# Fitting an antibody to a SpaA-like domain

The starting antibody covers a patch of strands and loops on a SpaA-like prealbumin fold domain-containing protein from Streptomyces. Its heavy chain lies mainly along one strand, and its light chain rests against a neighboring loop. Every structure and binding outcome here comes from computation, not measurement.

Target: MTPTTGSLTLDKTDAKNGRPLAGAVFELWRESNDVPGLQTTGADPDTLTDAGCSTDGAGQCAFDDLPLGEYYLREIAVPEGYVLPANPVSGPFEVTEANSSEGVTVELSNKRGEPCKGKDCKDDTHKSTHA

Starting antibody Fv: VH: EVQLVQSGAEVKKPGASVKVSCKASGYNITQLYMYWVRQAPGQGLEWIGEIFPLEDDENFNEKFKSRATLTVDTSTSTAYLELSSLRSEDTAVYYCARGNAMDYWGQGTLVTVSS VL: DIQMTQSPSSLSASVGDRVTITCKASQNIDIVVAWFQQKPGKAPKGLIRSASILLSGVPSRFSGSGSGTDFTLTISSLQPEDFATYYCQQKYDGTLTFGQGTKVEIK

The two are predicted to dock like this:
Amino acid sequence: MTPTTGSLTLDKTDAKNGRPLAGAVFELWRESNDVPGLQTTGADPDTLTDAGCSTDGAGQCAFDDLPLGEYYLREIAVPEGYVLPANPVSGPFEVTEANSSEGVTVELSNKRGEPCKGKDCKDDTHKSTHA
Amino acid sequence: EVQLVQSGAEVKKPGASVKVSCKASGYNITQLYMYWVRQAPGQGLEWIGEIFPLEDDENFNEKFKSRATLTVDTSTSTAYLELSSLRSEDTAVYYCARGNAMDYWGQGTLVTVSS
Amino acid sequence: DIQMTQSPSSLSASVGDRVTITCKASQNIDIVVAWFQQKPGKAPKGLIRSASILLSGVPSRFSGSGSGTDFTLTISSLQPEDFATYYCQQKYDGTLTFGQGTKVEIK
């Protein structure tokens, strides 16, 4: 008897043109405190797995041999020229016996940052995020 | 197993509306885009639009934008396409397809528009 | 809209043949190209995304290549189940267009 495990595959693309994005870096967290959403800090956080990933040339991260349960993806770095989402956490994604052979597929995208104009681009202090 | 099961064939008169359903099973409908594509008899594939259920992220072919509505009922795992002001050239098989890769497709729904 | 033009419109081939289908975009679309297979009376089935990445479960005899404007789908050794119509597709600028299709028939 093989223990039931599943998989999760992330496909990462440019939000505008659909091109696969390599170099987006993700943590994989497992729900372990029974509080909805991802808790990364505090007295009883969810569980950070060992299965971090940077998206490959196909824009893909693959997480295999996952115990059944609920998972979150947290984007912690983006490729040069892209903006980390204000909410970098996606989920929950449920890995179940029913979906274990097919695997869970997740699609995420990143937006490019706004191009800097003129001489303001020479000093990082001129890149204001004030709306 | 991933499955997209669409509603049955419809016969409509010009000027009417049709609402096609696409029930997803084997995955969480909120994780991926749902695309809608049609194919007129003997013709190729024509994109209508797509929707991402958890965000206000809809995109339409401009040809259909004024007549098409895409919705998802996450509680029933069902996506819907509504197309209004039907014309004879809207006669086609209508497909749903999941994800940007469109790896799984529904079986298709024939909509016939005739007087 | 970005136009996708397939060549040829149809071809006849025998089992075991190497089959090549091309798709030309009206402008540079990087590698944002997918390929689909459709058999009569059936829904399309995805084969390839991002010009060259095979989807899960697709036989290794299928391959894709190209970037920019010129893209190719190749079947290295045609099998009986490969007689179908093939479509390319782009979604580079947020609009999605399909090629007109290429019918692969038994010789």
């Amino acid at each position: 008897m093989t223990p039931t495990t599943g998989s999760l595959t992330l496909d990462k693309t440019d939000a505008k043109n659909g091109r696969p994005l390599a170099g987006a870096v993700f943590e994989l967290w497992r729900e372990s405190n029974d509080v909805p959403g991802l808790q990364t800090t505090g007295a009883d956080p969810d569980t950070l797995t060992d299965a971090g990933c940077s998206t490959d040339g196909a824009g893909q991260c693959a997480f295999d041999d996952l115990p059944l349960g609920e998972y979150y993806l947290r984007e912690i770095a983006v490729p040069e020229g892209y903006v980390l989402p204000a909410n970098p956490v996606s989920g929950p994604f449920e890995v179940t016996e029913a979906n274990s052979s097919e695997g869970v597929t997740v699609e995420l995208s990143n937006k490019r940052g706004e191009p800097c104009k003129g001489k303001d681009c020479k000093d990082d202090t001129h890149k204001s995020t004030h709306a | 197993e991933v499955q997209l099961v669409q509603s049955g064939a419809e016969v409509k008169k010009p000027g009417a509306s049709v609402k096609v359903s696409c029930k997803a099973s084997g995955y969480n409908i909120t994780q991926l885009y749902m695309y809608w594509v049609r194919q007129a008899p003997g013709q190729g594939l024509e994109w209508i639009g797509e929707i991402f259920p958890l965000e206000d992220d809809e995109n339409f072919n401009e040809k259909f934008k004024s007549r098409a509505t895409l919705t998802v009922d996450t509680s029933t795992s069902t996506a819907y396409l509504e197309l209004s002001s039907l014309r004879s050239e809207d006669t086609a098989v209508y497909y749903c397809a999941r994800g940007n890769a469109m790896d799984y497709w529904g079986q298709g729904t024939l909509v016939t528009v005739s007087s | 809209d970005i136009q996708m033009t397939q060549s040829p419109s149809s071809l006849s081939a025998s089992v075991g043949d190497r089959v090549t289908i091309t798709c030309k975009a009206s402008q540079n679309i990087d590698i944002v190209v997918a390929w689909f297979q459709q058999k009569p009376g059936k829904a399309p089935k995805g084969l390839i995304r991002s010009a060259s990445i095979l989807l899960s479960g697709v036989p290794s005899r299928f391959s894709g290549s190209g970037s920019g404007t010129d893209f190719t789908l190749t079947i290295s050794s045609l099998q009986p189940e490969d007689f179908a119509t093939y479509y390319c597709q782009q979604k580079y600028d947020g609009t999605l267009t399909f090629g007109q299709g290429t019918k692969v028939e038994i010789k």

Numbering is sequential along each chain, rather than following an antibody scheme. Each candidate is compared with the parent sequence, the best design up to that point.

## Candidate 1

Heavy-chain G99, in CDR-H3, grazes target E107. What does G99Y do?

Prediction: The candidate scores far below the parent sequence, with no reliable placement on the target. The position may lack room for a ring or need glycine's flexibility.

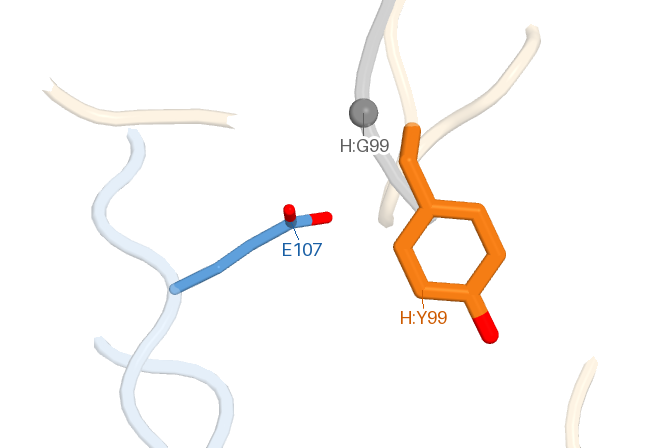
Heavy-chain G99Y is overlaid on the parent's pose near target E107, with the old side chain gray, the new one orange and target residues blue. Only one of the repeated predictions is pictured each time, with dashes for its possible hydrogen bonds; the discussion ignores those that don't recur across predictions.

## Candidate 2

Light-chain V32 rests against target G18 and R19. What happens when V32E joins heavy-chain G99E, near target E107?

Prediction: Binding is predicted to be far worse, and no dependable pose emerges. Losing the glycine may again be costly, as may burying either new charge.

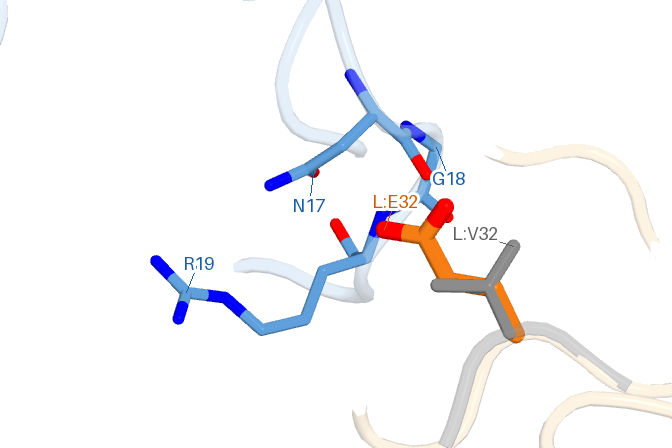
Light-chain V32E is overlaid on the parent's pose beside target N17, G18 and R19.

## Candidate 3

Heavy-chain Q31, in CDR-H1, touches target F93. How does the shorter amide of Q31N fare?

Prediction: It scores far above the parent sequence and replaces it. N31 keeps F93, takes over the contact with target V106 from heavy-chain L32, and forms a backbone-to-backbone hydrogen bond with target E107. The shorter side chain probably lets the loop settle against the strand.

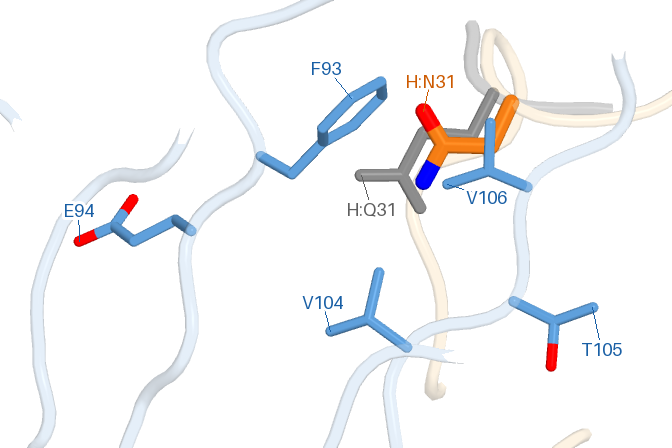
Heavy-chain Q31N is shown with target F93, E94 and V104 to V106.

## Candidate 4

Heavy-chain N31 meets target F93, V106 and E107, while light-chain D93 skims target K16 and N17. What follows from N31K with D93P?

Prediction: The pair scores far below the parent sequence and leaves the pose uncertain. Lysine may crowd the strand, or proline may distort CDR-L3.

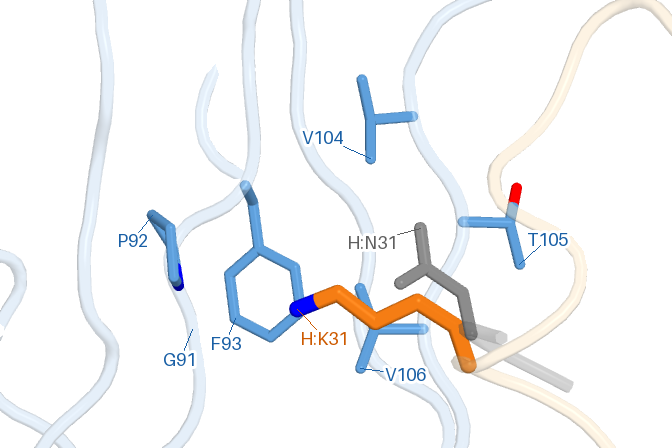
Heavy-chain N31K is overlaid on the parent's pose beside target G91 to F93 and V104 to V106.

## Candidate 5

Heavy-chain R98 brushes target T105, and light-chain I31 lies against target R19 and P20. How do R98N and I31F perform?

Prediction: They are predicted to bind far worse, without a credible pose. Arginine at the base of CDR-H3 often supports that loop, so its loss could matter, as could the added ring.

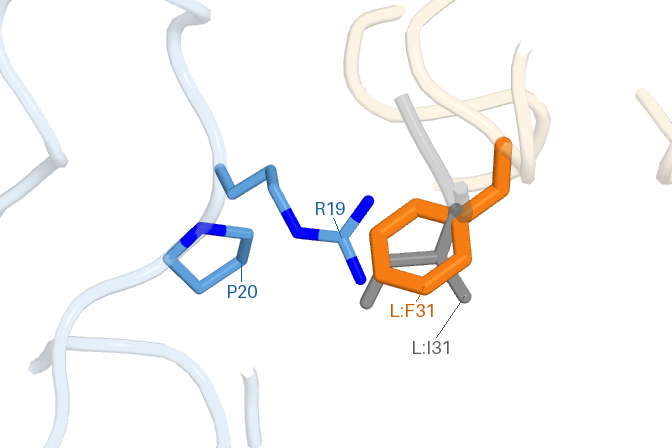
Light-chain I31F is shown with target R19 and P20.

## Candidate 6

Light-chain K91, in CDR-L3, makes slight contact with target N17. What comes of reversing its charge with K91D?

Prediction: The score falls far below that of the parent sequence. D91 forms a salt bridge with target K16, but the antibody sits differently. In this sequence, the charge pair may come at the expense of the overall fit.

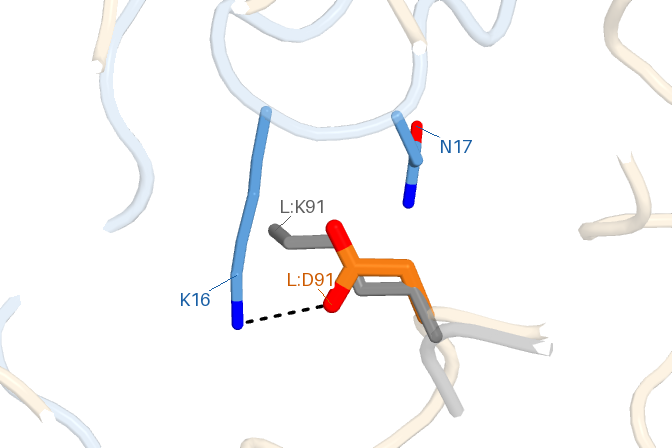
Light-chain K91D is shown near target K16 and N17, with the parent overlaid on the new pose.

## Candidate 7

Light-chain D30 forms a salt bridge with target R19, and light-chain I31 touches R19 and P20. What is the effect of D30S with I31M?

Prediction: This candidate is predicted to bind worse. Neither new residue holds a lasting contact, while light-chain V32 and Y92 lose target G18 and N17, respectively. Y92 gains R19, but the grip on the loop appears looser.

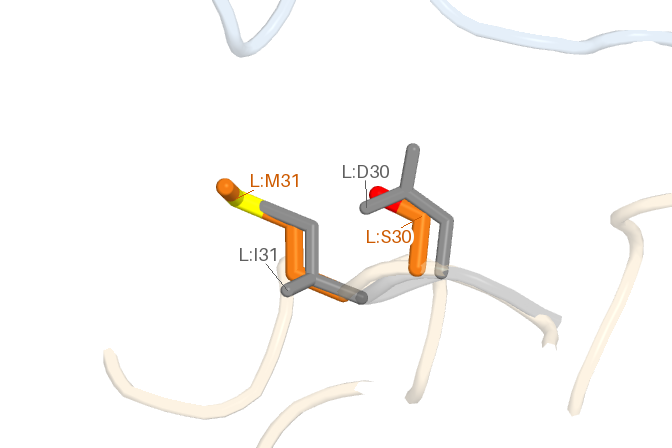
Light-chain D30S and I31M are shown with the parent overlaid on the new pose and no target residue near enough to draw.

## Candidate 8

Light-chain I53 touches target A58. How does I53W fare alongside heavy-chain N31K, which sits by target F93, V106 and E107?

Prediction: It scores far below the parent sequence, with no trustworthy pose. Both candidates carrying N31K fare badly, which casts suspicion on lysine, although neither tests it alone.

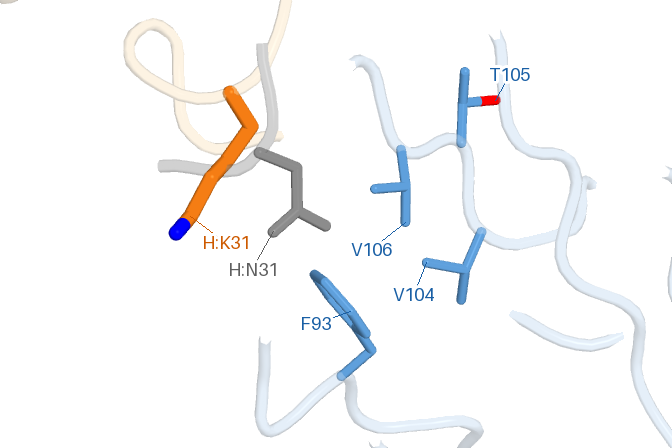
Heavy-chain N31K is shown with target F93 and V104 to V106.

## Candidate 9

Heavy-chain Y33 hydrogen-bonds through its backbone to target E107, which heavy-chain F52 only grazes. What do Y33K and F52H do?

Prediction: The pair is predicted to bind better and becomes the parent sequence. K33 keeps the backbone bond, while H52 lies against E107 and hydrogen-bonds to its backbone. Heavy-chain L54 gains target F93 and L108, and heavy-chain E55 also reaches L108, though light-chain R49 loses its salt bridge to target D11. More polar side chains plausibly suit the acidic E107 and let CDR-H2 approach, but the credit is shared.

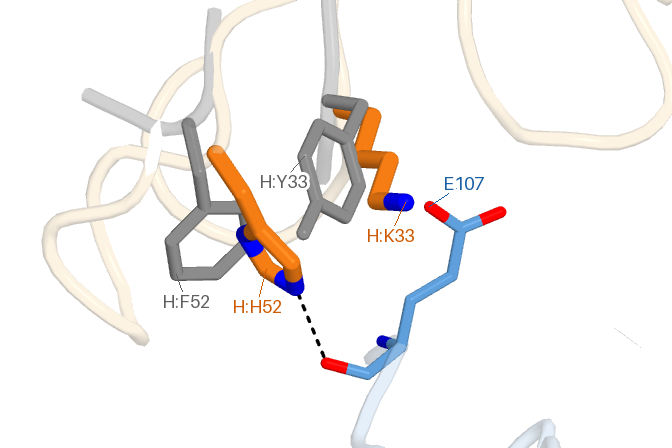
Heavy-chain F52H and Y33K are shown with target E107.

## Candidate 10

Heavy-chain D56 has no lasting target contact, and light-chain K91 now skims target N17 and G18. What happens with D56N plus K91D?

Prediction: The candidate scores above the parent sequence, and both substitutions carry forward. N56 stays clear of the target, while D91 nestles against N17 and G18, hydrogen-bonding to the G18 backbone through both side chain and backbone. Light-chain Y92 shifts from N17 to a backbone bond with target R19. The salt bridge from light-chain R49 to target D11 returns, and that from light-chain D30 to R19 disappears.

K91D fares very differently in candidate 6, so its effect seems to depend on the heavy-chain changes since then, possibly including D56N.

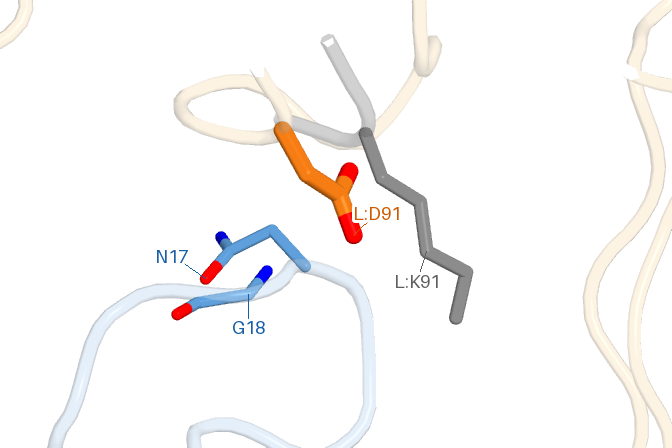
Light-chain K91D is shown with target N17 and G18.

## Candidate 11

Light-chain Y92 contacts target R19, and light-chain G94 brushes target K16 and N17. How do the larger Y92W and G94V compare?

Prediction: They score about level with the parent sequence, which stays. W92 keeps R19 and adds a backbone bond to N17, V94 only skims K16, and heavy-chain N59 gains K16. These added contacts bring no evident benefit.

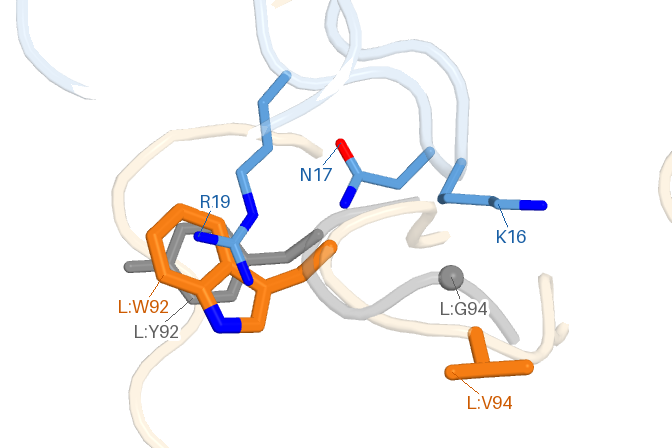
Light-chain Y92W and G94V are shown with target K16, N17 and R19.

## Candidate 12

Heavy-chain Y104 now only grazes target E102. What does removing its hydroxyl with Y104F do?

Prediction: Predicted binding is about the same, and the tyrosine stays. F104 has no persistent target contact, suggesting that this edge of the interface contributes little.

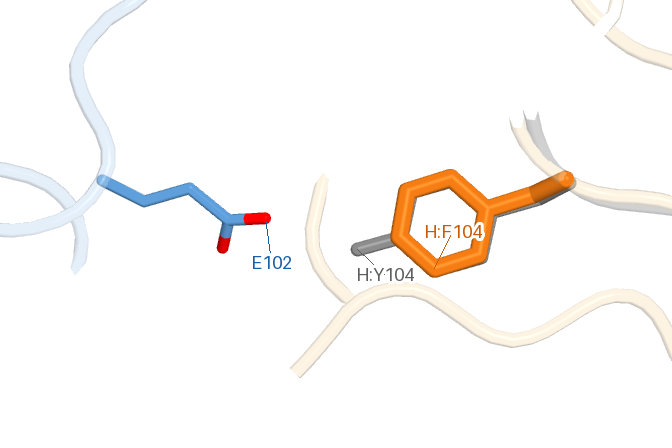
Heavy-chain Y104F is shown with target E102.

## Candidate 13

Heavy-chain L32 rests on target T105 and E107, while light-chain G94 lies near target K16 and N17. What results from L32F with G94L?

Prediction: The pair scores far below the parent sequence. F32 keeps both contacts, and L94 gains a backbone bond with K16. However, heavy-chain L54 loses target L108, light-chain D91 eases off N17, and the light-chain R49 bridge to target D11 breaks. Bulk may shift the fit, but with gains elsewhere too, the contacts do not explain so large a drop.

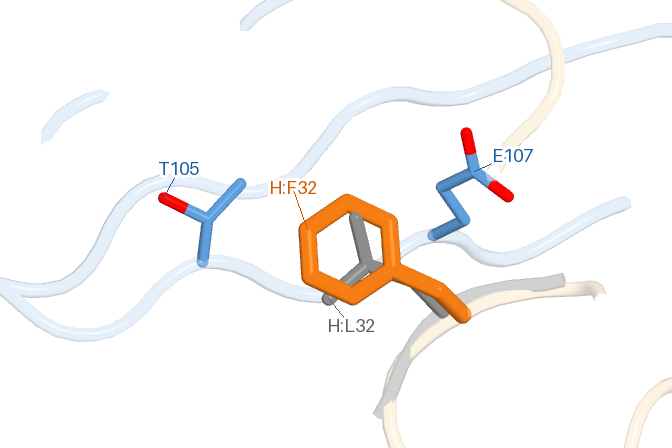
Heavy-chain L32F is shown with target T105 and E107.

## Candidate 14

Heavy-chain D57 skims target A15 and K111, and heavy-chain N59 hydrogen-bonds to the A15 backbone. What do D57E and N59F change?

Prediction: The score is essentially unchanged, so neither is kept. The longer E57 forms a salt bridge with K111, and heavy-chain Y104 bonds to target E102. F59 trades the A15 bond for contact with K127 in the target's tail. Gains and losses may cancel.

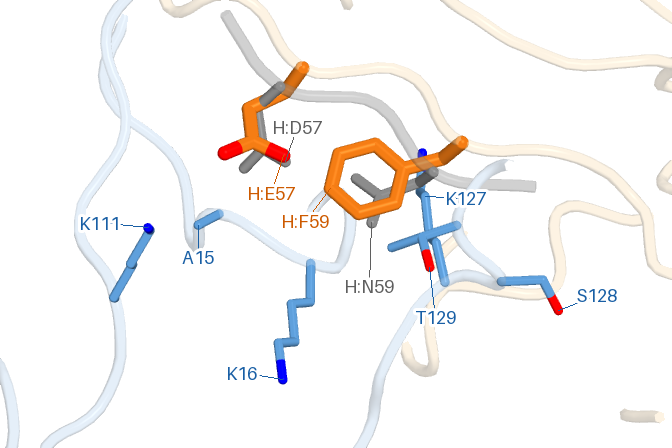
Heavy-chain N59F and D57E are shown with target A15, K16, K111 and K127 to T129.

## Candidate 15

Heavy-chain L54 touches target F93 and L108, and light-chain D91 holds target N17 and G18. How does L54M with D91Y fare?

Prediction: It is predicted to bind worse than the parent sequence. M54 keeps F93 but swaps L108 for V106. Y91 loses the G18 hydrogen bonds, and light-chain Y92 releases target R19. The restored salt bridge from light-chain D30 to R19 apparently cannot compensate, though either substitution could cause the decline.

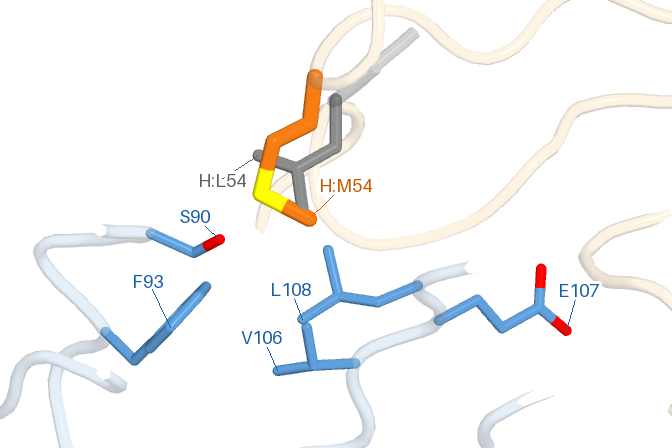
Heavy-chain L54M is shown with target S90, F93 and V106 to L108.

## What the target wants

The best design is candidate 10, carrying heavy-chain Q31N, Y33K, F52H and D56N with light-chain K91D. It scores far above the starting antibody, and its interface is confidently predicted.

Final antibody Fv: VH: EVQLVQSGAEVKKPGASVKVSCKASGYNITNLKMYWVRQAPGQGLEWIGEIHPLENDENFNEKFKSRATLTVDTSTSTAYLELSSLRSEDTAVYYCARGNAMDYWGQGTLVTVSS VL: DIQMTQSPSSLSASVGDRVTITCKASQNIDIVVAWFQQKPGKAPKGLIRSASILLSGVPSRFSGSGSGTDFTLTISSLQPEDFATYYCQQDYDGTLTFGQGTKVEIK

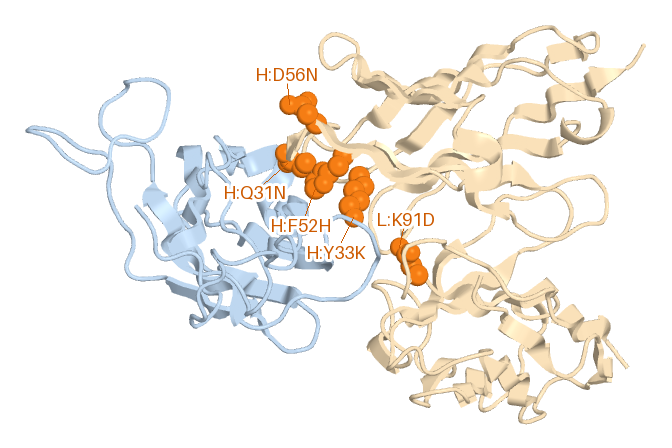
The final complex shows the target in pale blue, the antibody in pale orange and the changed side chains as orange spheres.

The predictions favor close contact with the strand around target E107, which hydrogen-bonds to the backbones of heavy-chain N31, K33 and N100 and to the H52 side chain. They favor a short amide at heavy-chain 31 and the polar pair at 33 and 52. Heavy-chain leucines 32 and 54 supply nonpolar contact, the latter with target F93 and L108, while heavy-chain E55 bonds to target S109.

At target N17 to R19, the favored arrangement has a compact light-chain V32, an aromatic residue at light-chain 92 and, given the changed heavy chain, light-chain D91 bonding to the G18 backbone. Light-chain R49 supplies a positive partner for target D11.

The predictions argue against replacing heavy-chain G99 and, less directly, against lysine at heavy-chain 31 or added bulk at heavy-chain 32. They give little reason to pursue peripheral contacts with target E102 or K111, and they disfavor gaining a salt bridge at the cost of the fit along the strand and loop.